The starting design was a 114-residue nanobody (VHH), modelled with its three CDR loops and part of its framework against a bacterial DUF5615 domain-containing protein.

Target sequence, possibly one domain of the full protein: MASMSDFIVYLDECLDSDKLIALLKREGWAVISPRDVGTLGRSDANHLEFCAQHGYSLLTADPDDFLALHRQWQAQGRKHSGILAVYAERDLSKNMSDHDIVQAIKKLLASGVPIADQFIVLNHWR

Starting design: QVQLQESGGGLVQAGGSLRLSCAASGSIGRILQMGWYRQAPGKQREFVAISRGALINYAGSVKGRFTISRDNAKNTVYLQMNSLEPEDTAVYYCNVIDSSGQYWGQGTQVTVSA

This is the structural model for those sequences.
């Protein structure tokens, strides 16, 4: 079983904020920002490739392009280390806050559900 | 606190070789990953090589020429750079991720003359 202490999360550019980074780090997780690793401004495909090369789980609040990439990679037999997706809610007052995102990830990790090679909708883990 | 000590940079003619080292010391938790990035003037930092458990990967531009290796007893990561090209000229940075955070070295200059 992959250790939960081995979880490293890579932030999509739309979530690359100091507040979310701080909340994630408070949980003891390693957090990778595009600004730190030179991927700022790259395409979604390049972000996913980078994550797969490093074994990082990708966190995104702009999930539709990553869902399309996920399906393409499955058809090609390519593997990644997980995509954690946050969708906007129809009722915007119900959108996940940064705190909600962190709690959903905590529940997911505690569940033992595999993350590798999966597209996971964090909204379902609130 | 984690301290990273890089060494091995320098000036070399095209076609030559260099070996970079990076030793991690201080309050290191369990090391999850060690790797190398580089940055040329006016460019973003660029991935070079990573060692994470059994996972070893390289940037396409260096694959076949560069080899990453580790000495886990010494918390040290190496980058063997062969067949160097002027385009490899950059400051090379060691990157370490442990259970508590991410750390960067101060960098070592590699200059490849034509």
């Amino acid at each position: 079983m992959a250790s939960m202490s081995d979880f490293i999360v890579y932030l999509d550019e739309c979530l690359d904020s100091d507040k979310l980074i701080a909340l994630l780090k408070r949980e003891g997780w390693a957090v990778i920002s595009p600004r730190d690793v030179g991927t700022l401004g790259r395409s979604d495909a390049n972000h996913l490739e980078f994550c797969a090369q490093h074994g990082y789980s990708l966190l995104t609040a702009d999930p539709d392009d990553f869902l399309a990439l996920h399906r393409q990679w499955q058809a090609q037999g390519r593997k990644h280390s997980g995509i954690l997706a946050v969708y906007a809610e129809r009722d915007l007052s119900k959108n996940m806050s940064d705190h909600d995102i962190v709690q959903a990830i905590k529940k997911l990790l505690a569940s033992g559900v595999p993350i590798a090679d999966q597209f996971i909708v964090l909204n379902h883990w609130r | 606190q984690v301290q990273l000590q890089e060494s091995g940079g320098g000036l070399v003619q095209a076609g030559g070789s260099l070996r970079l080292s990076c030793a991690a010391s201080g309050s290191i938790g369990r090391i999850l990953q060690m790797g190398w990035y580089r940055q040329a003037p006016g460019k973003q930092r660029e991935f070079v090589a990573i060692s994470r458990g059994a996972l070893i990967n390289y940037a396409g531009s260096v694959k076949g020429r560069f080899t990453i290796s580790r000495d886990n007893a010494k918390n040290t990561v190496y980058l063997q750079m062969n067949s160097l090209e002027p385009e490899d000229t950059a400051v090379y940075y060691c990157n370490v991720i442990d259970s508590s955070g991410q750390y960067w070295g101060q960098g070592t200059q590699v200059t490849v003359s034509a």

Residues are numbered sequentially along each chain, not by an antibody scheme, and belong to the binder unless assigned to the target. All structures were computed, and the effect of each mutation was inferred from the predicted interface rather than measured.

In CDR1, R30 formed a salt bridge with target D6 and a hydrogen bond with target S5, L32 lay against target D6 and I8, and Q33 hydrogen-bonded to target Y56. Target I8, a strand residue, also met I97 of CDR3. CDR2 gathered I50, R52, L55 and N57 around the target helix bearing Q53 and H54. The framework reached that helix through Y37 and F47, while Q44 met the target loop at G38 and L40. This design was the first running best.

## Round 1

L32→W enlarged a CDR1 side chain that rested on target D6 and I8, and I50→T put a smaller, polar residue where CDR2 met target H54. The binder with both mutations was predicted to underperform the running best by a wide margin. It could not be placed reliably on the target and was discarded. Tryptophan may have crowded the site, or threonine may have offered too little nonpolar surface, but the two effects could not be separated.

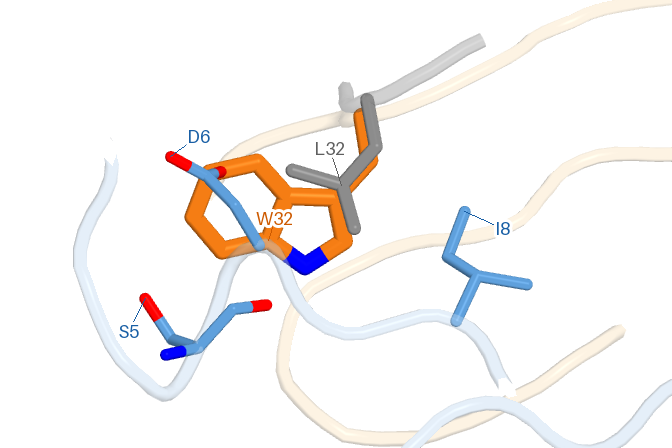
L32→W beside target S5, D6 and I8, with the old side chain in gray, the new one in orange and target residues in blue. The close-ups each come from a single predicted structure, whose polar contacts are dashed; a bond that most other predictions lack is treated as absent in the text.

## Round 2

R30→N replaced the arginine bonded to target S5 and D6, and I97→D replaced the isoleucine lying against target I8. Under these mutations, predicted affinity went down sharply, and neither was kept. No dependable binding arrangement emerged. A carboxylate beside a hydrophobic strand residue would be costly to strip of water, although the loss of the arginine could also have contributed.

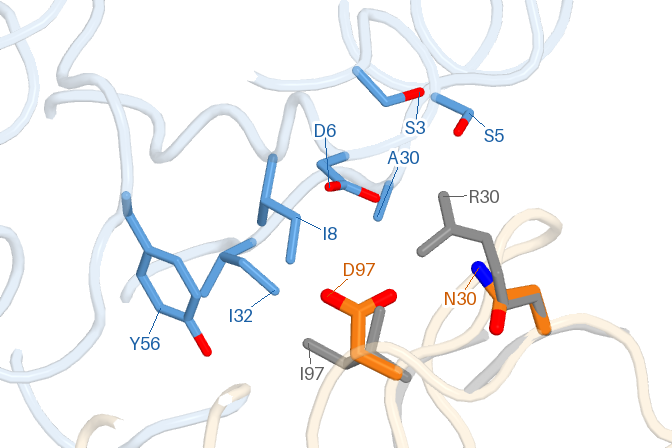
I97→D and R30→N, overlaid on the earlier design's pose, near target S5, D6, I8 and Y56.

## Round 3

N57→Q added one methylene to a CDR2 residue that lay against target Q53 and hydrogen-bonded to its backbone. The N57→Q form was modelled to grip the target far less tightly and was rejected. Glutamine still touched target Q53, but the hydrogen bond was gone. Because both residues carry an amide, the likely difference was reach, with the shorter asparagine placing its amide at a suitable distance from the backbone.

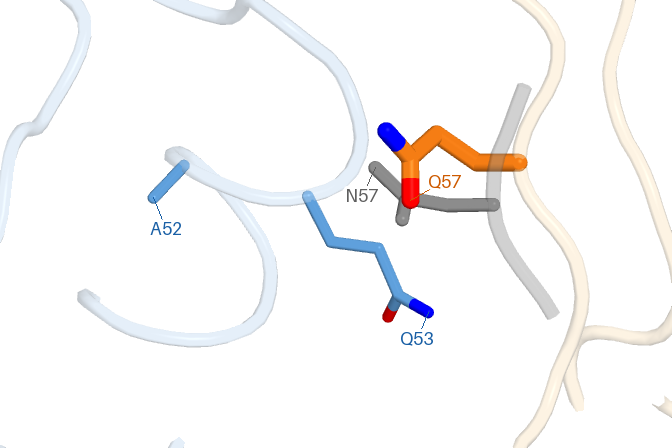
N57→Q next to target A52 and Q53.

## Round 4

In CDR3, I97→L reshaped the side chain on target I8, and S99→V replaced a serine that only grazed target G28. The resulting binder roughly matched the running best in the prediction and did not replace it.

L97 lay against target I32, and V99 found no consistent partner. Q44 and R45 gained contacts with target R42, and W104 bonded to the backbone of target D36, while R30 lost its bonds to target S5 and D6 and L32 left target D6. Framework gains plausibly offset CDR1 losses, suggesting that the salt bridge could be traded away.

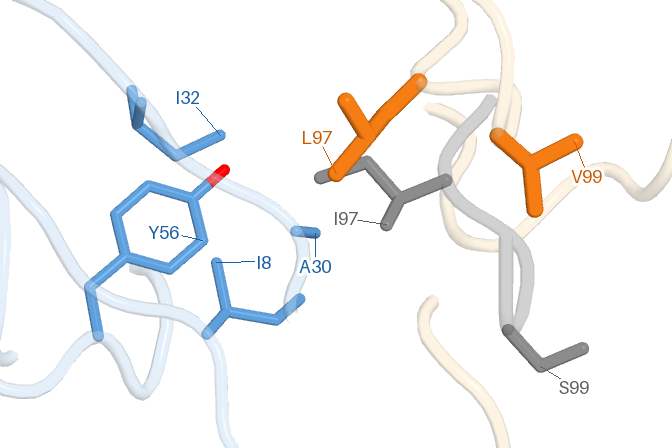
I97→L and S99→V with target I8, A30, I32 and Y56.

## Round 5

R30→N, at the residue bonded to target S5 and D6, was paired with L55→Q, at a CDR2 leucine resting on target H54. Computed affinity fell steeply, and the pair was dropped. N30 made no lasting contact and Q55 merely brushed target A52 and Q53, although R52 gained packing against target G55. Losing both the salt bridge and the leucine contact, with little in return, may explain the decline.

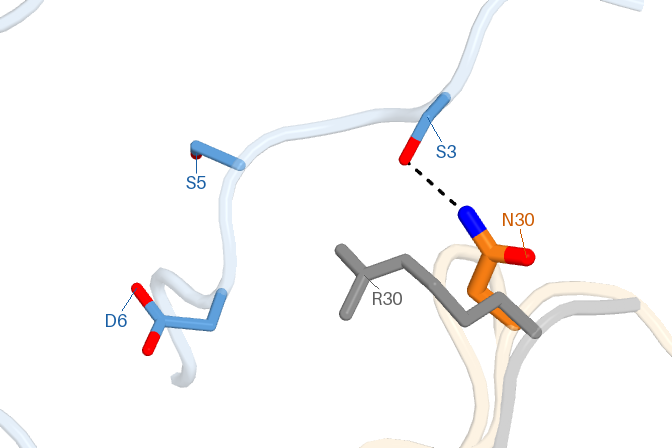
R30→N near target S3, S5 and D6.

## Round 6

R30→T and R52→S removed two arginines. The first bonded to target S5 and D6, while the second lay on target I8 and bonded to the target backbone at D6, H54 and G55. This form was expected to hold the target much more loosely and was set aside. Its position on the target was uncertain, possibly because short hydroxyl side chains could not span the gaps that the arginines had crossed.

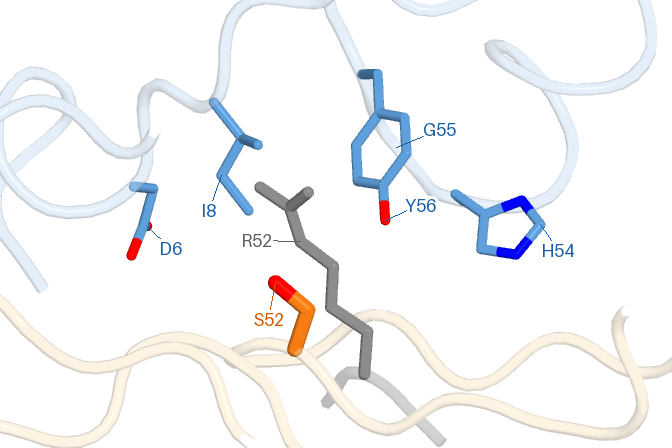
R52→S among target D6, I8, H54, G55 and Y56.

## Round 7

L55→P replaced the leucine on target H54, and S99→T added a methyl group to the serine just within reach of target G28. The binder with these mutations was predicted to outbind the running best and took its place.

P55 had no stable contact, whereas T99 settled against target S5. Q33 gained packing on target I8 and a bond to the backbone of target H54. R52 came to lie against target H54, giving up target I8 and its bonds to target D6 and G55. Proline restricts the backbone and may have helped by shaping CDR2, though this round alone could not apportion the gain.

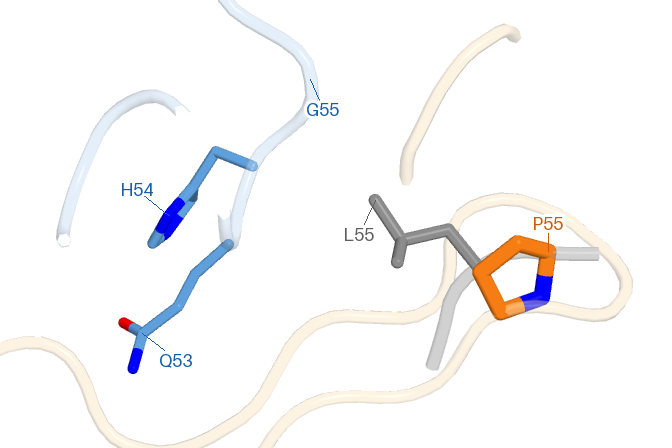
L55→P beside target Q53, H54 and G55.

## Round 8

T99→G removed the side chain that rested on target S5. Under this mutation, predicted affinity held about steady, and threonine stayed. Glycine only skimmed target S5 and G28. The threonine contact therefore seemed to be worth little, which pointed indirectly to P55 as the likelier source of the preceding gain.

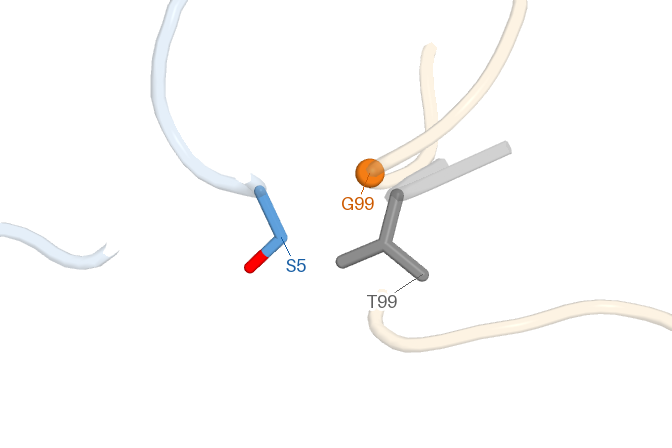
T99→G next to target S5.

## Round 9

I50→R put a long, charged side chain in place of the isoleucine against target H54. The I50→R form was computed to grip far less tightly and was not retained. Arginine kept the packing and added a hydrogen bond to target H54, and Q102 gained one to the backbone of target V31. However, Q33 lost its packing on target Y56, as did N57 on target Q53. Accommodating the bulky charged group probably cost its neighbours more than the new bonds repaid.

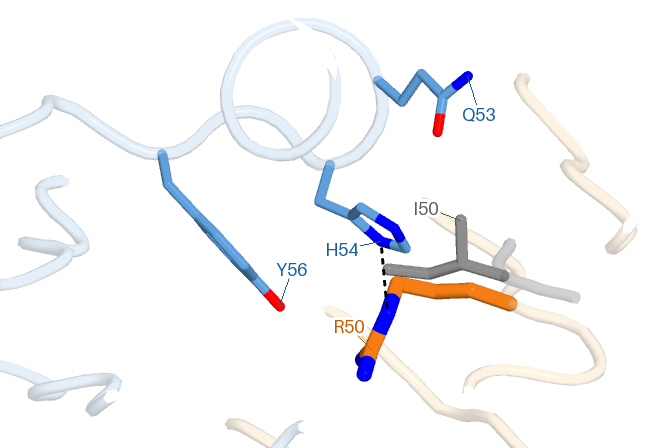
I50→R with target Q53, H54 and Y56.

## Round 10

Q33→Y and R52→H introduced two rings. Q33 had touched target I8 and bonded to target Y56, R52 had lain on target H54, and both had bonded to that histidine's backbone. This binder was predicted to fall far short of the running best and was discarded. No reliable complex was obtained, so the cause remained open, though tyrosine may have been too large and rigid to reproduce the glutamine's bonds.

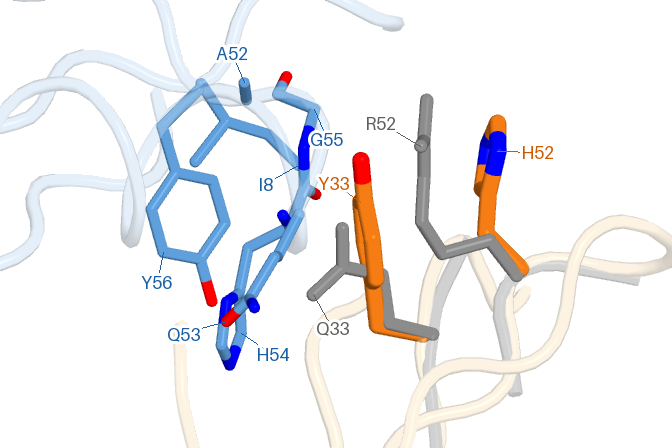
Q33→Y and R52→H, overlaid on the earlier design's pose, near target I8, H54 and Y56.

## Round 11

I97→T altered the residue now lying against target I8 and Y56, and T99→Q lengthened the one on target S5. Modelled affinity dropped heavily, leaving the running best unchanged. The variant had no well-defined placement. Since position 99 had tolerated several residues, the loss of hydrophobic surface at 97 was the more plausible cause, although it was not tested alone.

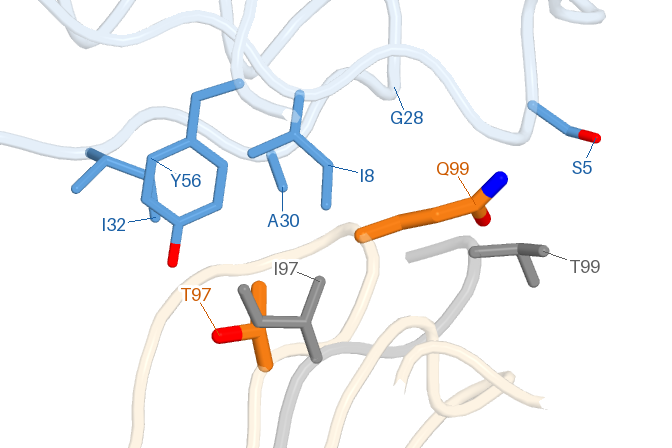
I97→T and T99→Q with target S5, I8, I32 and Y56.

## Round 12

G101→D added an acidic side chain to a CDR3 position that scarcely reached target A30. The G101→D form was predicted to grip the target more tightly and became the running best.

D101 itself made only glancing contact with target K25 and A30. Its neighbour Q102, however, gained hydrogen bonds to target D36 and the backbone of target V31, while Q33 lost its packing on target I8. The benefit thus appeared largely indirect: replacing a flexible glycine may have steadied the loop, perhaps aided by attraction to the positive charge of target K25.

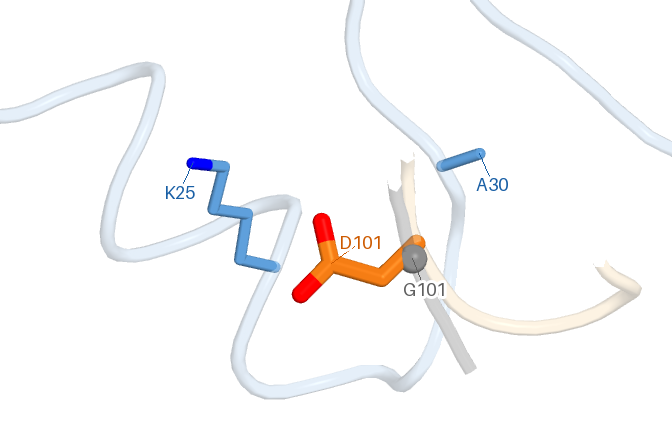
G101→D near target K25 and A30.

## Round 13

Q33→V removed the amide bonded to target Y56 and the backbone of target H54, and T99→R replaced the threonine on target S5. In the prediction, this binder underperformed the running best, and it was dropped. V33 only grazed target I8 and Y56, and R99 did the same at target A30. R52 regained backbone bonds to target D6 and G55, and S100 met target G28, but Q102 lost its hold on target V31 and I32. The losses at both glutamine positions probably outweighed the gains.

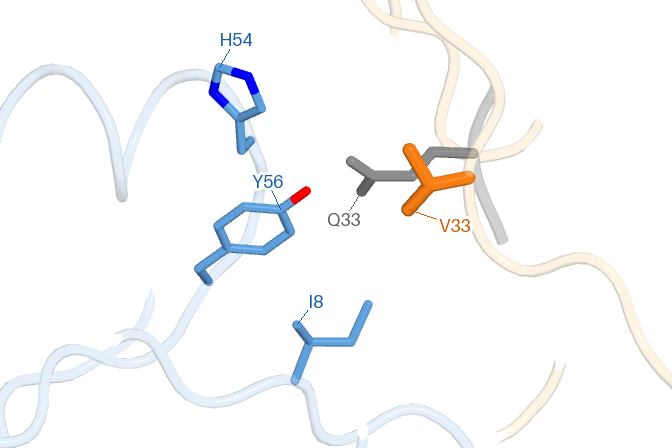
Q33→V among target I8, H54 and Y56.

## Round 14

Q102→P changed the CDR3 glutamine that lay on target I32 and bonded to target D36 and the backbone of target V31. Under this mutation, expected affinity went down greatly, so glutamine was kept. The variant could not be positioned with any certainty. Proline lacks both a polar side chain and a backbone NH, and it probably removed the hydrogen bonds while distorting the loop.

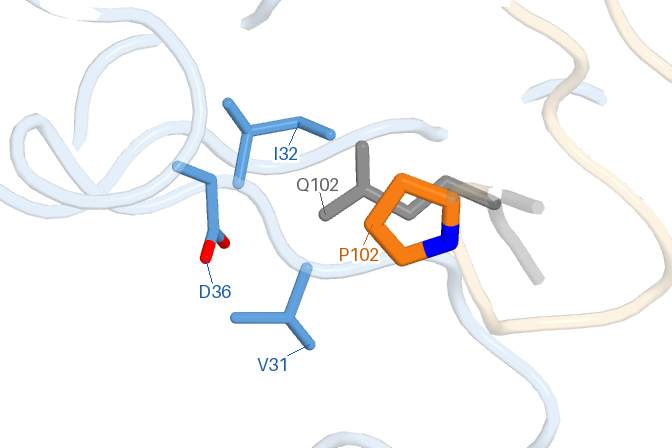
Q102→P beside target V31, I32 and D36.

## Round 15

I97→M replaced the branched side chain on target I8 and Y56, and D101→R reversed a charge at the fringe of target K25 and A30. This form was modelled to hold the target far more weakly and was rejected. No trustworthy binding geometry was found. Repulsion between arginine and target K25 would fit the earlier preference for aspartate, but the more flexible methionine could also have been responsible.

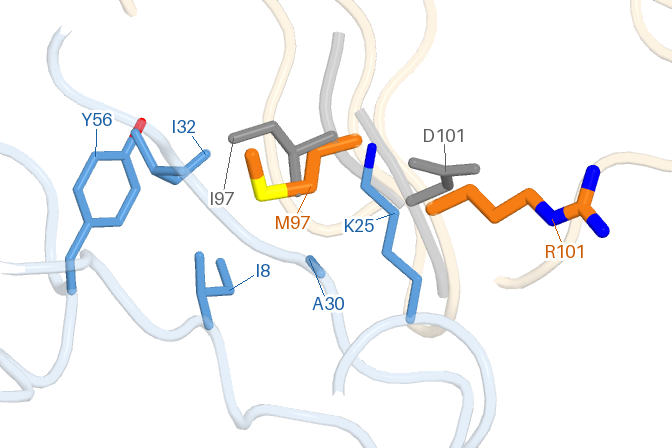
I97→M and D101→R with target I8, K25, A30 and Y56.

## Round 16

I50→M and R52→Y changed two CDR2 residues that rested on target H54, with R52 also bonded to its backbone. The binder with this pair was predicted to outbind the running best, and both mutations were carried forward.

Y52 lay against target H54 and hydrogen-bonded to it. M50 touched that histidine only lightly, and Y37 lost its bond to it. Tyrosine offers a flat ring and a hydroxyl, both well suited to a histidine partner, and methionine may have made room without introducing a charge. Neither mutation was tested alone, so the gain belonged to the pair.

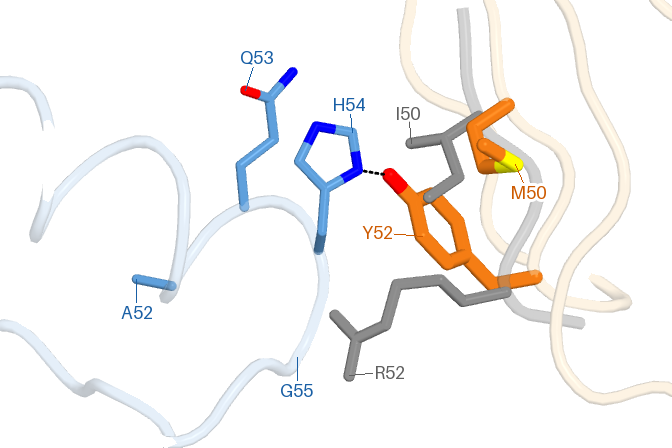
R52→Y and I50→M near target A52, Q53, H54 and G55.

## Round 17

S100→T altered a serine in marginal contact with target G28, W29 and A30, while Q102→P replaced the glutamine engaging target V31, I32 and D36. Computed affinity declined sharply, and the pair was discarded. The modelled complex was too uncertain to interpret. Q102→P alone had behaved similarly, so proline was a sufficient explanation, and the effect of threonine remained unknown.

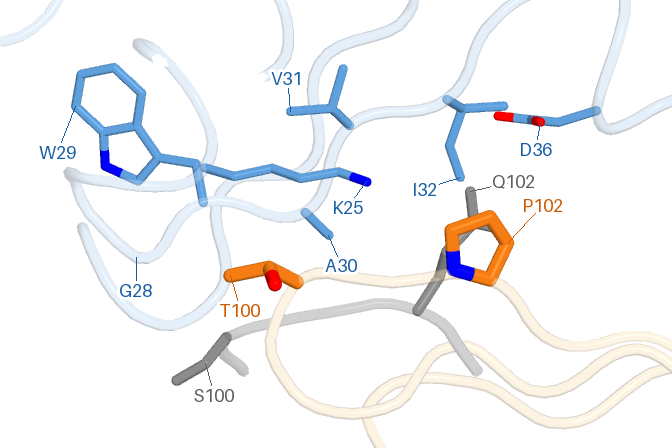
Q102→P and S100→T with target G28, W29, A30, V31, I32 and D36.

## Round 18

R30→H replaced the salt-bridge partner of target D6, and Q102→I replaced the glutamine that lay on target I32 and bonded to target V31 and D36. This form was predicted to grip much less tightly and was not kept. H30 had no persistent contact, I102 only brushed target A30, V31 and I32, and Q44 lost its packing on target L40. Histidine is short and mostly uncharged, and the isoleucine side chain cannot hydrogen-bond, so the decline probably reflected lost polar contacts in either loop or both.

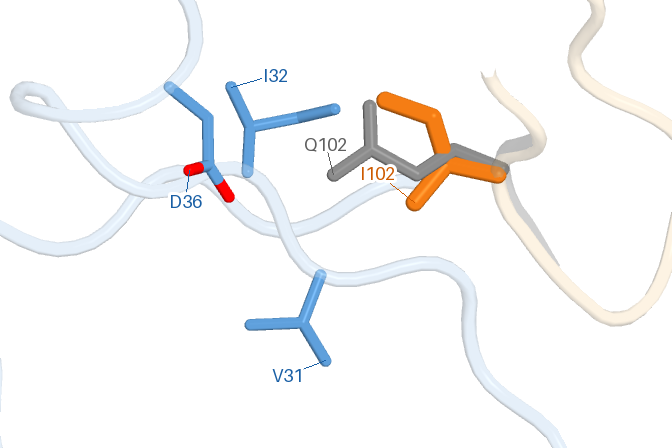
Q102→I next to target V31, I32 and D36.

## The resulting design and the target's preferences

The best design overall came from round 16. It carried I50→M, R52→Y, L55→P, S99→T and G101→D, had a confidently modelled interface, and was predicted to bind far better than the starting design.

Final design: QVQLQESGGGLVQAGGSLRLSCAASGSIGRILQMGWYRQAPGKQREFVAMSYGAPINYAGSVKGRFTISRDNAKNTVYLQMNSLEPEDTAVYYCNVIDTSDQYWGQGTQVTVSA

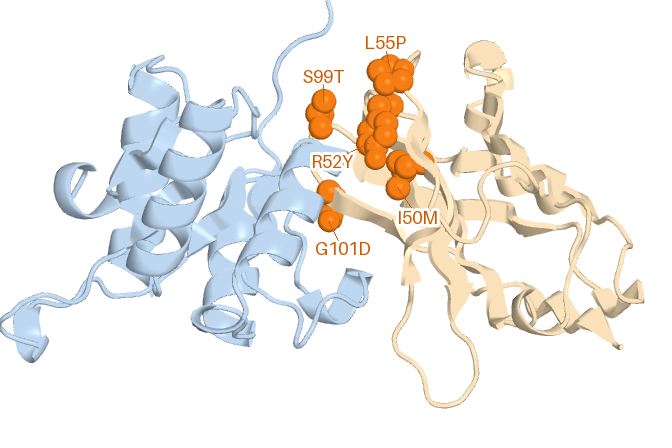
The whole final complex, with the target in pale blue, the binder in pale orange and side chains that differ from the start as orange spheres.

The predictions favored a binder that surrounded target H54 and its neighbours with well-fitted polar and aromatic groups: tyrosine at 52 together with methionine at 50, glutamine at 33 bridging to target Y56, and asparagine at 57 on the backbone of target Q53. Around target I8 they favored branched hydrophobic residues at 32 and 97, with arginine at 30 paired to target D6. Glutamine at 102 engaged target V31, I32 and D36, and framework residues Y37, Q44, R45, F47 and W104 completed the interface. Proline at 55 and aspartate at 101 were favored despite little direct contact, probably for their effect on loop shape, while position 99 appeared tolerant of small residues.

The clearest changes to avoid, each tested alone, were the longer amide at 57, arginine at 50 and proline at 102. Paired mutations argued less directly against polar residues at 97, tryptophan at 32, a positive charge at 101, and replacement of R30 or Q33. Overall, the predictions favored side chains whose length and chemistry suited their own site while leaving most neighbouring contacts intact.